Shaping a minibinder to the surface of an Ltp family lipoprotein

The surface this binder covers on the Ltp family lipoprotein of Lactococcus lactis subsp. cremoris is built from helices and the loops between them, with exposed tyrosines scattered among aliphatic and polar side chains. The binder is a 94-residue protein that meets it with strands, loops and a helix. All structures and outcomes here are computed predictions, untested by experiment.

Target sequence: MDGLTGNSLAQTKTAISYLYTGHMSKQGLYDQLTSEYGSQMTVDEANNAINRIDPLVNWNNLAILSAKSYRETGNLTGQALIDQLTSEYGSRFTPEQAQYGVLHIDDEVKSSAIWN

Starting binder sequence: MKIKIKANKKTEKVFDDDVIYVFEAKIEFKLDGKKIKVMIFKEYDPDGKDFGADGEFIINAKYSKKEFEEIKEFLKKNKKEILKIFEEEYKKLQ

The two are predicted to dock like this:
């Protein structure tokens, strides 16, 4: 990441790791970065990490990857899958992102596709 | 309480040709008779000698607000034991 050093770089890499590992929405990523079970970043630290990667991240493709994971592990389909993708205690994608993820759930999407 | 763990190493390519090495595990346990699944993960240095006894939890399953709080308390209370098991799994894969 250009211009990042020290703690800021480490925090940005942590955010990226969460996207690869958890296929998170932007809001889900923020929750993870600030949570006591996760990274325990301050609000400012989490916002900075997210702002650095936000324009580079394809959140729709993360919704596809997350939808694939829920279908594979939980046998969720249709509305139940939409509900899990948008749930406050689930993945917290926007309704539009969740619909996109389900619509394109059978598309081939590689891990590198989390980037625009 | 019984904790089942299944762990992997992964390599993820990040932006600008940088690479991260991730050790992750799926953790399963029972809480009030309900089967709970969470993940723990850690970025590690493949050339480093020390894994470190830390890690970050990801709670991806759909849970009620009450269940979510109970899971957080369980993880906090049992963190040391979980991290020990996590590190043991890492050593098996080295």
């Amino acid at each position: 990441m250009d211009g990042l050093t020290g703690n800021s770089l480490a925090q940005t890499k942590t955010a990226i790791s969460y996207l690869y590992t958890g296929h998170m929405s932007k809001q889900g990523l923020y929750d993870q970065l600030t949570s006591e079970y996760g990274s325990q970043m301050t609000v400012d630290e989490a916002n900075n990490a997210i702002n650095r990667i936000d324009p580079l991240v394809n959140w729709n493709n993360l919704a596809i990857l997350s939808a694939k994971s829920y279908r594979e592990t939980g046998n969720l389909t249709g509305q139940a899958l939409i509900d899990q993708l948008t749930s406050e205690y689930g993945s917290r994608f926007t309704p539009e992102q969740a619909q996109y993820g389900v619509l394109h759930i059978d598309d081939e999407v590689k891990s590198s596709a989390i980037w625009n | 309480m019984k904790i089942k763990i299944k762990a992997n190493k992964k390599t993820e390519k990040v932006f600008d040709d940088d690479v991260i090495y991730v050790f992750e595990a799926k953790i399963e346990f029972k809480l009030d008779g309900k089967k709970i699944k969470v993940m723990i993960f850690k970025e590690y240095d493949p050339d480093g000698k020390d894994f470190g006894a830390d890690g970050e939890f990801i709670i991806n399953a759909k849970y009620s607000k009450k269940e979510f709080e109970e899971i957080k308390e369980f993880l906090k209370k049992n963190k040391k034991e979980i991290l020990k098991i996590f590190e043991e799994e890492y050593k098996k894969l080295q």

Mutations always refer to the binder. Each design is made from the current lead, the best design so far, which at first is the starting sequence.

The first design is V19E+I58K. Binder V19 has no steady target contact, while I58, on the fourth strand, rests against target Y18, T21 and M24. Computed against the current lead, the outcome is negative for binding, and the pair is dropped. The variant cannot be placed reliably on the target. Burying a charge at position 58 is a plausible cause, though V19E may contribute.

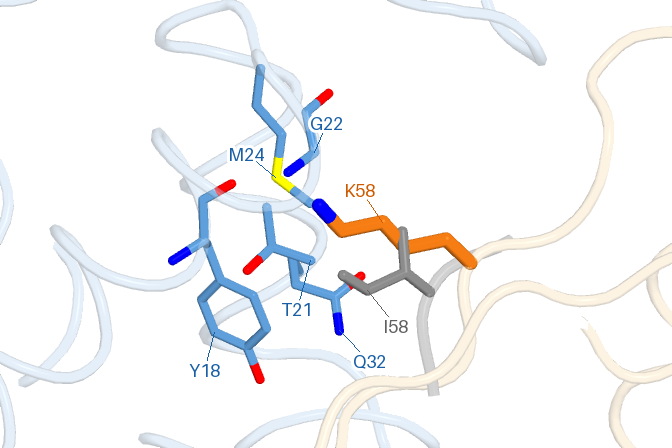
I58K overlaid on the earlier pose near target Y18, T21 and M24, with the old side chain gray, the new one orange and target residues blue. Here and below, any dashes link polar atoms that lie close in one sampled model; the text goes by what most predictions agree on, which may be fewer bonds.

I20V+V22P alters the second strand, where I20 lies against target S17 and V22 grazes target T21. The prediction comes out worse than for the current lead, which stays. Again no dependable binding arrangement emerges. Proline lacks the backbone NH used in strand pairing and may disturb the sheet, while valine offers less surface than isoleucine.

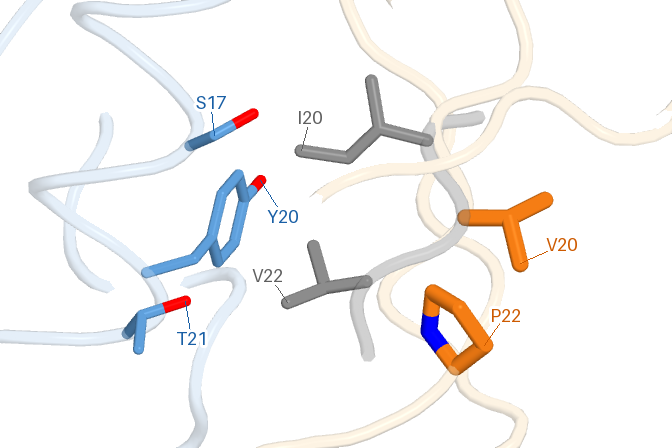
I20V and V22P beside target S17, Y20 and T21.

A53P+Y63H changes two loop residues: A53 makes no lasting contact, and Y63 only brushes target Y89. Placed in the current lead, the pair shifts predicted binding favorably and is carried forward. P53 still has no steady partner, H63 skims target S87 and Y89, and binder E43 now packs against target T14. These small changes explain little, although proline may usefully stiffen its loop.

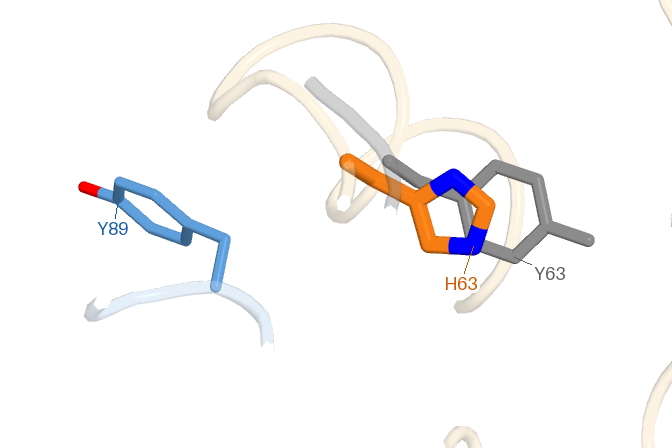
Y63H beside target Y89.

Next comes E56Q+F68Q. Binder E56 hydrogen bonds to target Y18 and S39, and F68, on the helix, leans on target Y37 and Y89. With these mutations, modelled binding improves, and both are kept. Q56 preserves the hydrogen bonds without the charge, and Q68 bonds to the backbone of target Y89. Binder F51 and P53 also settle against target A10 and S39, respectively, while contacts with target S17 are lost. A neutral amide may be cheaper to bury than a carboxylate, but either mutation could supply the gain.

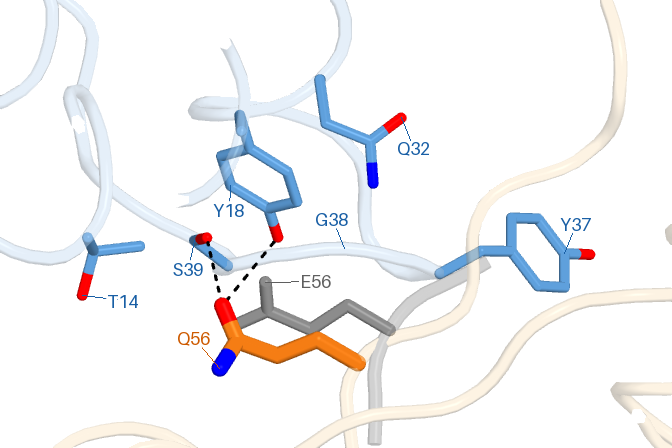
E56Q among target Y18, G38 and S39.

In K13Y+A61P, the original K13 makes a backbone hydrogen bond to target Y20, and A61 makes one to target Q84 while touching G90. Against the current lead, the predicted advantage goes to the variant by a wide margin, and it takes over. Binder Y13 packs against target Y20 and T21, the backbone bond to Y20 passes to binder V14, and P61 retains alanine's contacts. Added aromatic packing and a more rigid loop are both reasonable explanations.

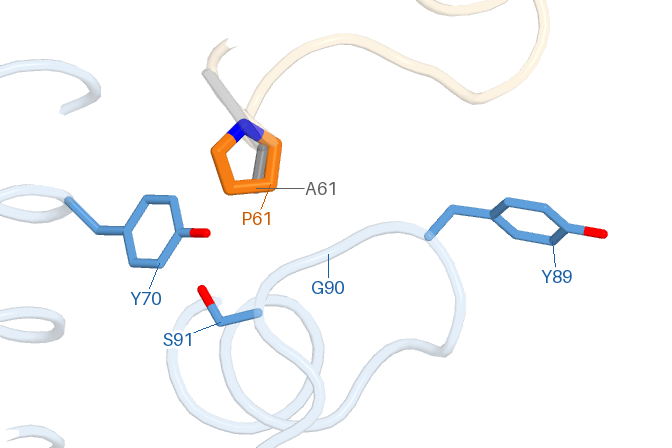
A61P near target Y70, Y89 and G90.

M39T+K72F replaces a methionine that just reaches target T21 and a lysine that meets target Y37 through packing and a backbone hydrogen bond. Assessed against the target, the variant shows a large loss in predicted affinity and is discarded. T39 has no steady contact, while F72 still lies against Y37 without the hydrogen bond. So modest a change hardly explains the size of the loss; methionine may also support the binder's own fold.

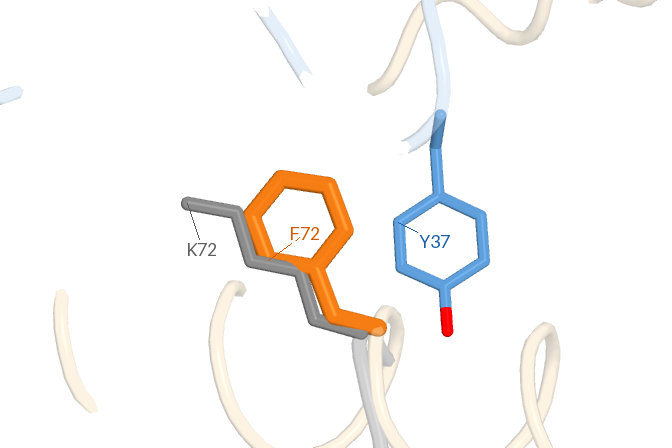
K72F beside target Y37.

I20F+K62L acts on separate parts of the interface, where I20 touches target K13 and I16 and K62 touches target Y70. The computed outcome is positive for binding, making this the current lead. F20 keeps the same partners, and L62 spreads across target Y70, L76 and Q84. Binder F15 gains target L9 and T12, though binder Y13 loses target T21. Leucine seems suited to its largely nonpolar patch, but its effect cannot be separated from that of the new ring.

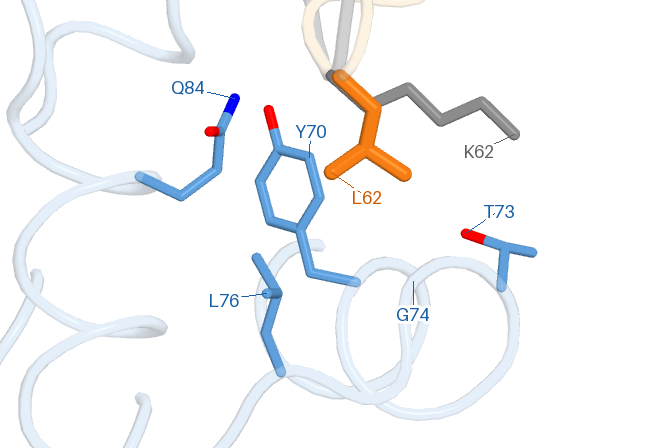
K62L among target Y70, L76 and Q84.

Y13F+I58M modifies the tyrosine resting on target Y20 and the isoleucine against target Y18 and M24. The prediction is about equivalent to that for the current lead, so neither mutation is adopted. F13 keeps its partner, and M58 adds target G22 to the existing contacts. This suggests that the hydroxyl at position 13 is dispensable and that position 58 accepts another hydrophobic shape.

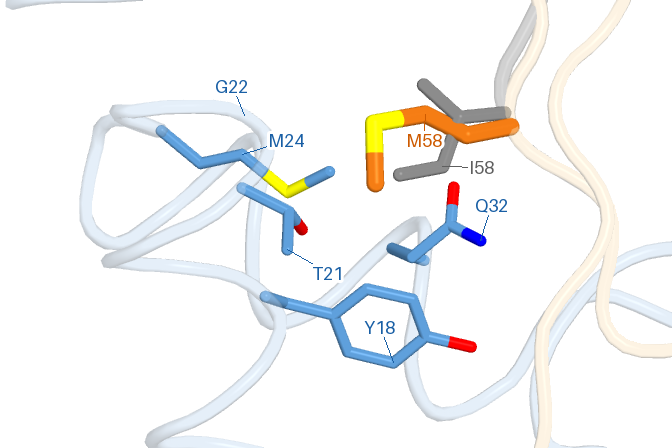
I58M near target Y18, G22 and M24.

In F20Y+K72F, the residues replaced are F20, against target K13 and I16, and K72, against target Y37. Introduced into the current lead, the pair shifts expected binding unfavorably and is set aside. The new tyrosine hydrogen bonds to the backbone of target K13 but leaves I16. F72 stays on Y37, while binder P53 and D54 lose target Q40. The new hydrogen bond may not repay the lost packing, although K72F could share the blame.

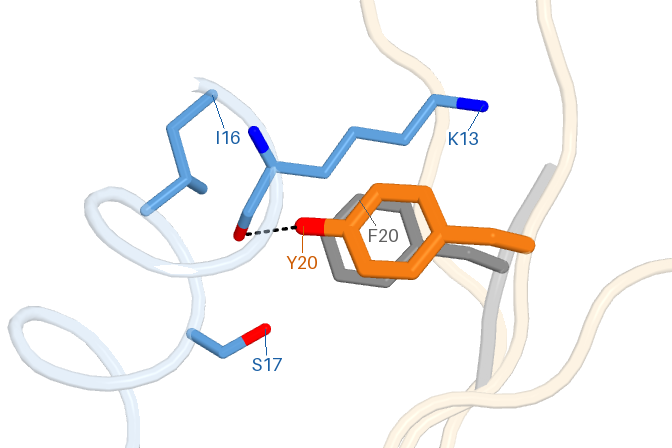
F20Y beside target K13, I16 and S17.

E43D+F51L shortens a glutamate that hydrogen bonds to target T14 and replaces a ring lying on target A10 and K13. With this pair, predicted binding weakens sharply, and the current lead stands. D43 bonds to target T14 and S17, but L51 has no steady contact. Since the polar link survives, lost aromatic packing is the likelier cause.

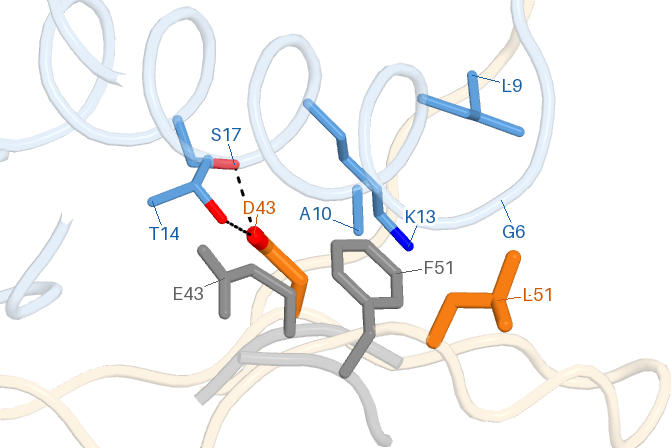
E43D and F51L near target A10, K13, T14 and S17.

D16E+K72F lengthens the aspartate that forms a salt bridge with target R52 and again replaces the lysine on target Y37. The modelled comparison with the current lead is a tie, and the pair is not retained. E16 keeps the salt bridge and F72 the packing. Unless the two effects cancel, K72F is tolerated, which points toward M39T and F20Y as the sources of the earlier losses.

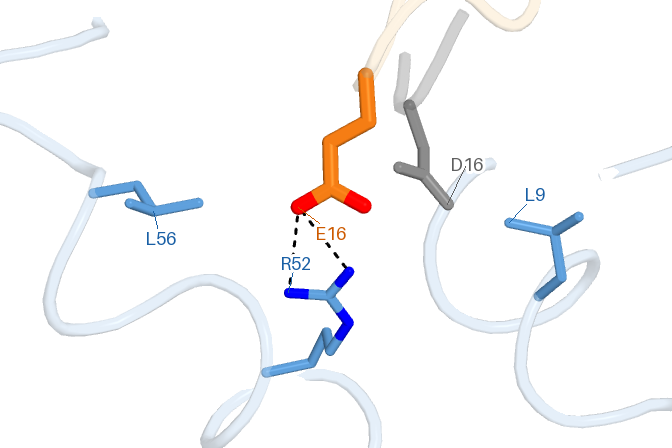
D16E near target L9, R52 and L56.

F57H+L62I follows. Binder F57 packs against target Y37, and its backbone hydrogen bonds to target Q32 and the backbone of Y37; L62 contacts target Y70, L76 and Q84. The variant shows essentially no change in computed affinity, so the current lead remains. The binder does shift, however. H57 sits among target Y18, T21, M24 and Q32, bonding to T21, while I62 touches target Y89 and makes a backbone bond to Q84. The new contacts apparently offset those given up.

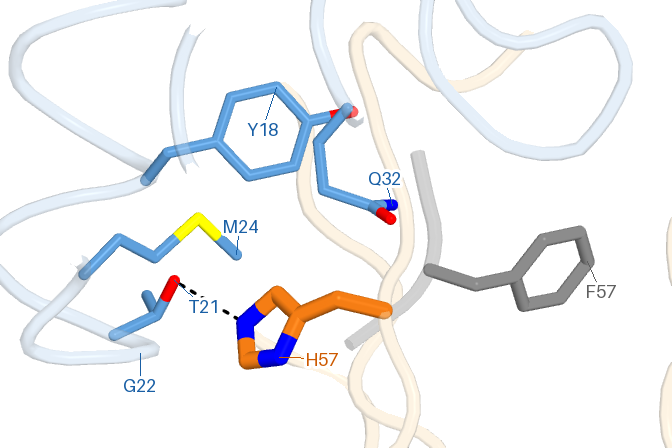
F57H near target Y18, T21, M24 and Q32, with the old binder overlaid on the new pose.

F20M+K79R exchanges the ring on target K13 and I16, along with a helix lysine that scarcely reaches target Q40. Computed against the current lead, the result is negative for binding, and both are dropped. M20 touches target K13, I16 and S17, R79 remains peripheral, and binder F15 moves from target L9 and T12 toward L56 and W115. A flexible chain may fill position 20 less effectively than a rigid phenyl ring.

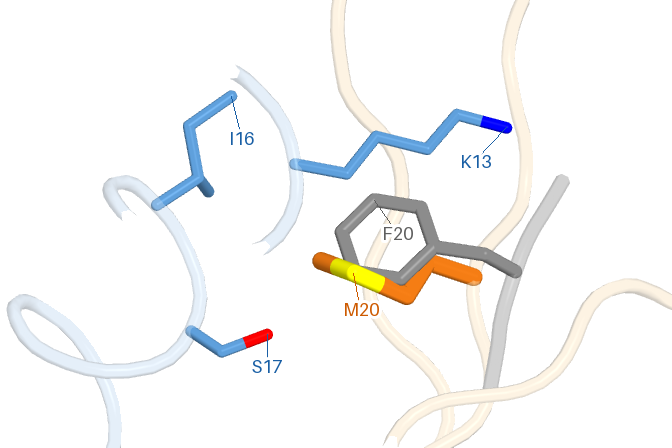
F20M beside target K13, I16 and S17.

In V22F+E43P, the valine lightly contacts target S17 and T21, and the glutamate hydrogen bonds to target T14. The prediction is worse than for the current lead, which is retained. F22 gains packing against S17, but P43 only grazes T14 and S17. Proline removes a hydrogen bond and may distort the third strand, although the bulk of F22 could also matter.

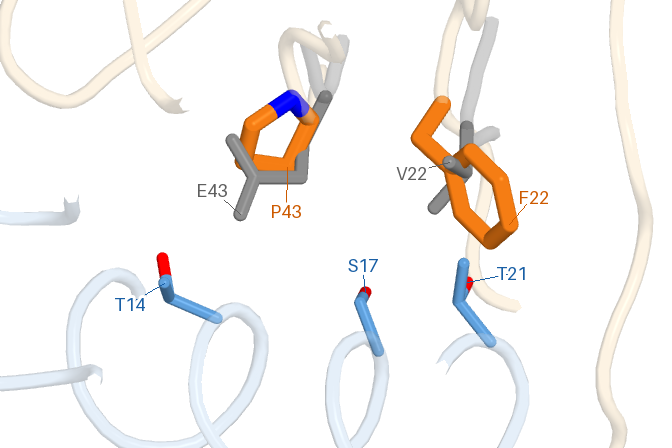
E43P and V22F near target T14, S17 and T21.

F15R+K72L replaces the phenylalanine nestled among target L9, T12, I16, R52 and I53, together with the lysine on target Y37. In the current lead, these mutations shift modelled binding very unfavorably, and they are rejected. L72 still contacts Y37, but R15 packs only against target L56. The probable explanation is that a mostly hydrophobic pocket, bordered by an arginine of its own, is a poor home for a positive charge.

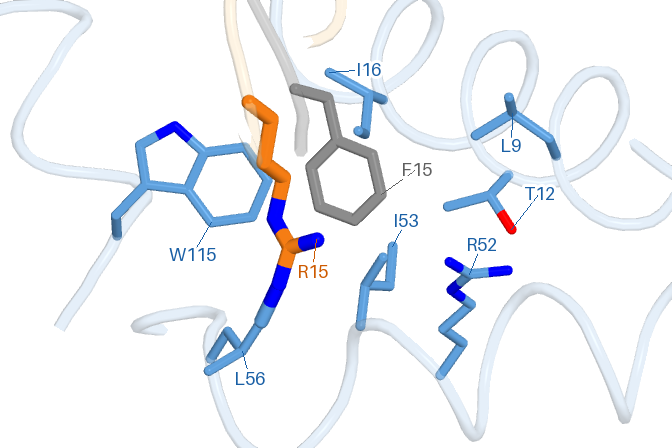
F15R with target L9, T12, I16, R52, I53 and L56.

D54L+P61N changes two loop residues whose backbones hydrogen bond to target Q40 and Q84, respectively; P61 also touches target G90. With these mutations, expected binding weakens, and neither is kept. L54 loses steady contact, whereas N61 retains proline's partners and adds packing against target Y70 and a bond to the G90 backbone. Losing the Q40 link or the rigidity of proline may outweigh those additions.

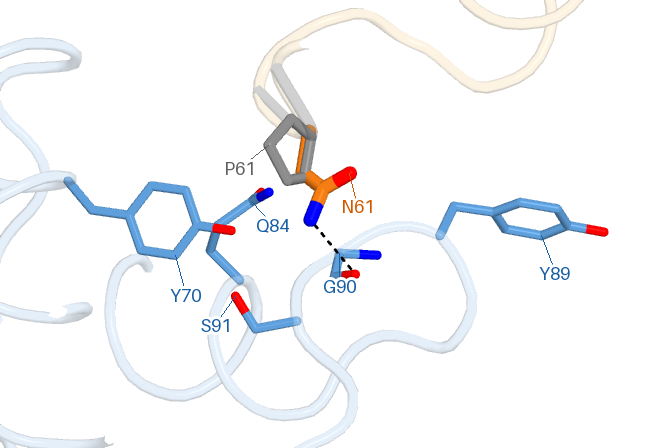
P61N among target Y70, Q84 and G90.

Q56D+K65E replaces a glutamine that touches target G38 and bonds to S39, and a lysine that bonds to target Y89. The predicted advantage lies heavily with the current lead, which stays. D56 hydrogen bonds to target Y18 and S39, and E65 still bonds to Y89, so the local contacts do not explain the loss. Added negative charge may be costly to bury here, consistent with the earlier gain when position 56 became neutral.

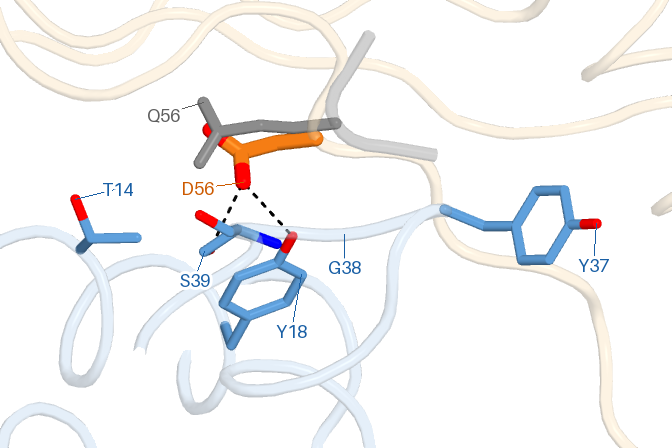
Q56D among target Y18, G38 and S39.

L62I+L75A alters the leucine on target Y70, L76 and Q84 and the helix leucine on target Y37. The variant shows no appreciable change in predicted affinity and is not adopted. I62 keeps Y70 and L76, while A75 loses steady contact. Position 62 appears to accept either branched side chain, and the packing at position 75 seems to contribute little.

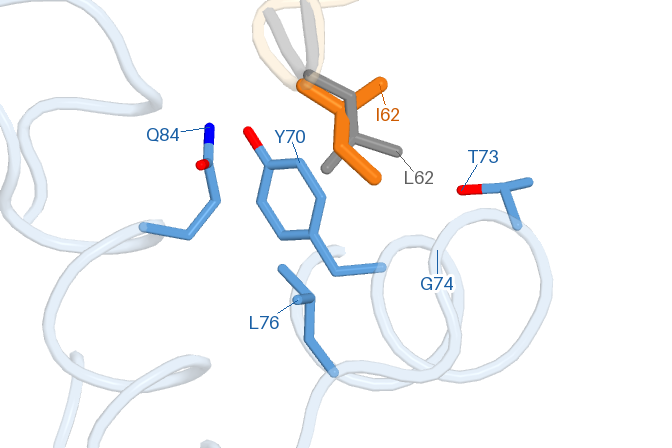
L62I near target Y70, L76 and Q84.

The best design overall is K13Y+I20F+A53P+E56Q+A61P+K62L+Y63H+F68Q. It is predicted to bind far better than the starting binder, and its interface is modelled with confidence.

Final binder sequence: MKIKIKANKKTEYVFDDDVFYVFEAKIEFKLDGKKIKVMIFKEYDPDGKDFGPDGQFIINPLHSKKEQEEIKEFLKKNKKEILKIFEEEYKKLQ

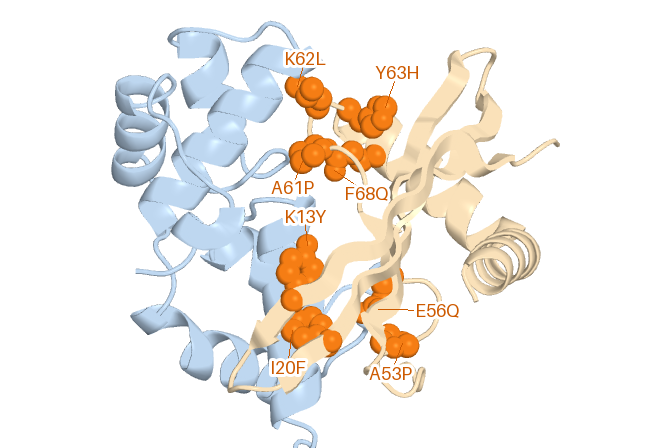
The final complex, with the target pale blue, the binder pale orange and side chains that differ from the start as orange spheres.

Because the mutations came in pairs, preferences at single positions are inferences. The predictions favor hydrophobic side chains along the target's helical surface: phenylalanine at binder position 15 in the pocket around target L9, I16 and I53, phenylalanines at 20 and 51 flanking target K13, and an aromatic ring at 13 against target Y20. They also favor isoleucine or methionine at 58 against target Y18 and M24, and leucine or isoleucine at 62 against target Y70 and L76.

Around this packing, the favored polar groups are an acid at binder position 16 for target R52, glutamate at 43 for target T14, neutral glutamine at 56 for target S39, and lysine at 65 with glutamine at 68 for target Y89. Binder positions 54, 57 and 61 supply backbone hydrogen bonds, and prolines appear to suit the loops at 53 and 61. The predictions argue against proline within the binder's strands, positive charge at 15 or 58, acids at 56 and 65 together, and smaller side chains at 39 or 51. They also give little reason to trade established packing for an extra hydrogen bond.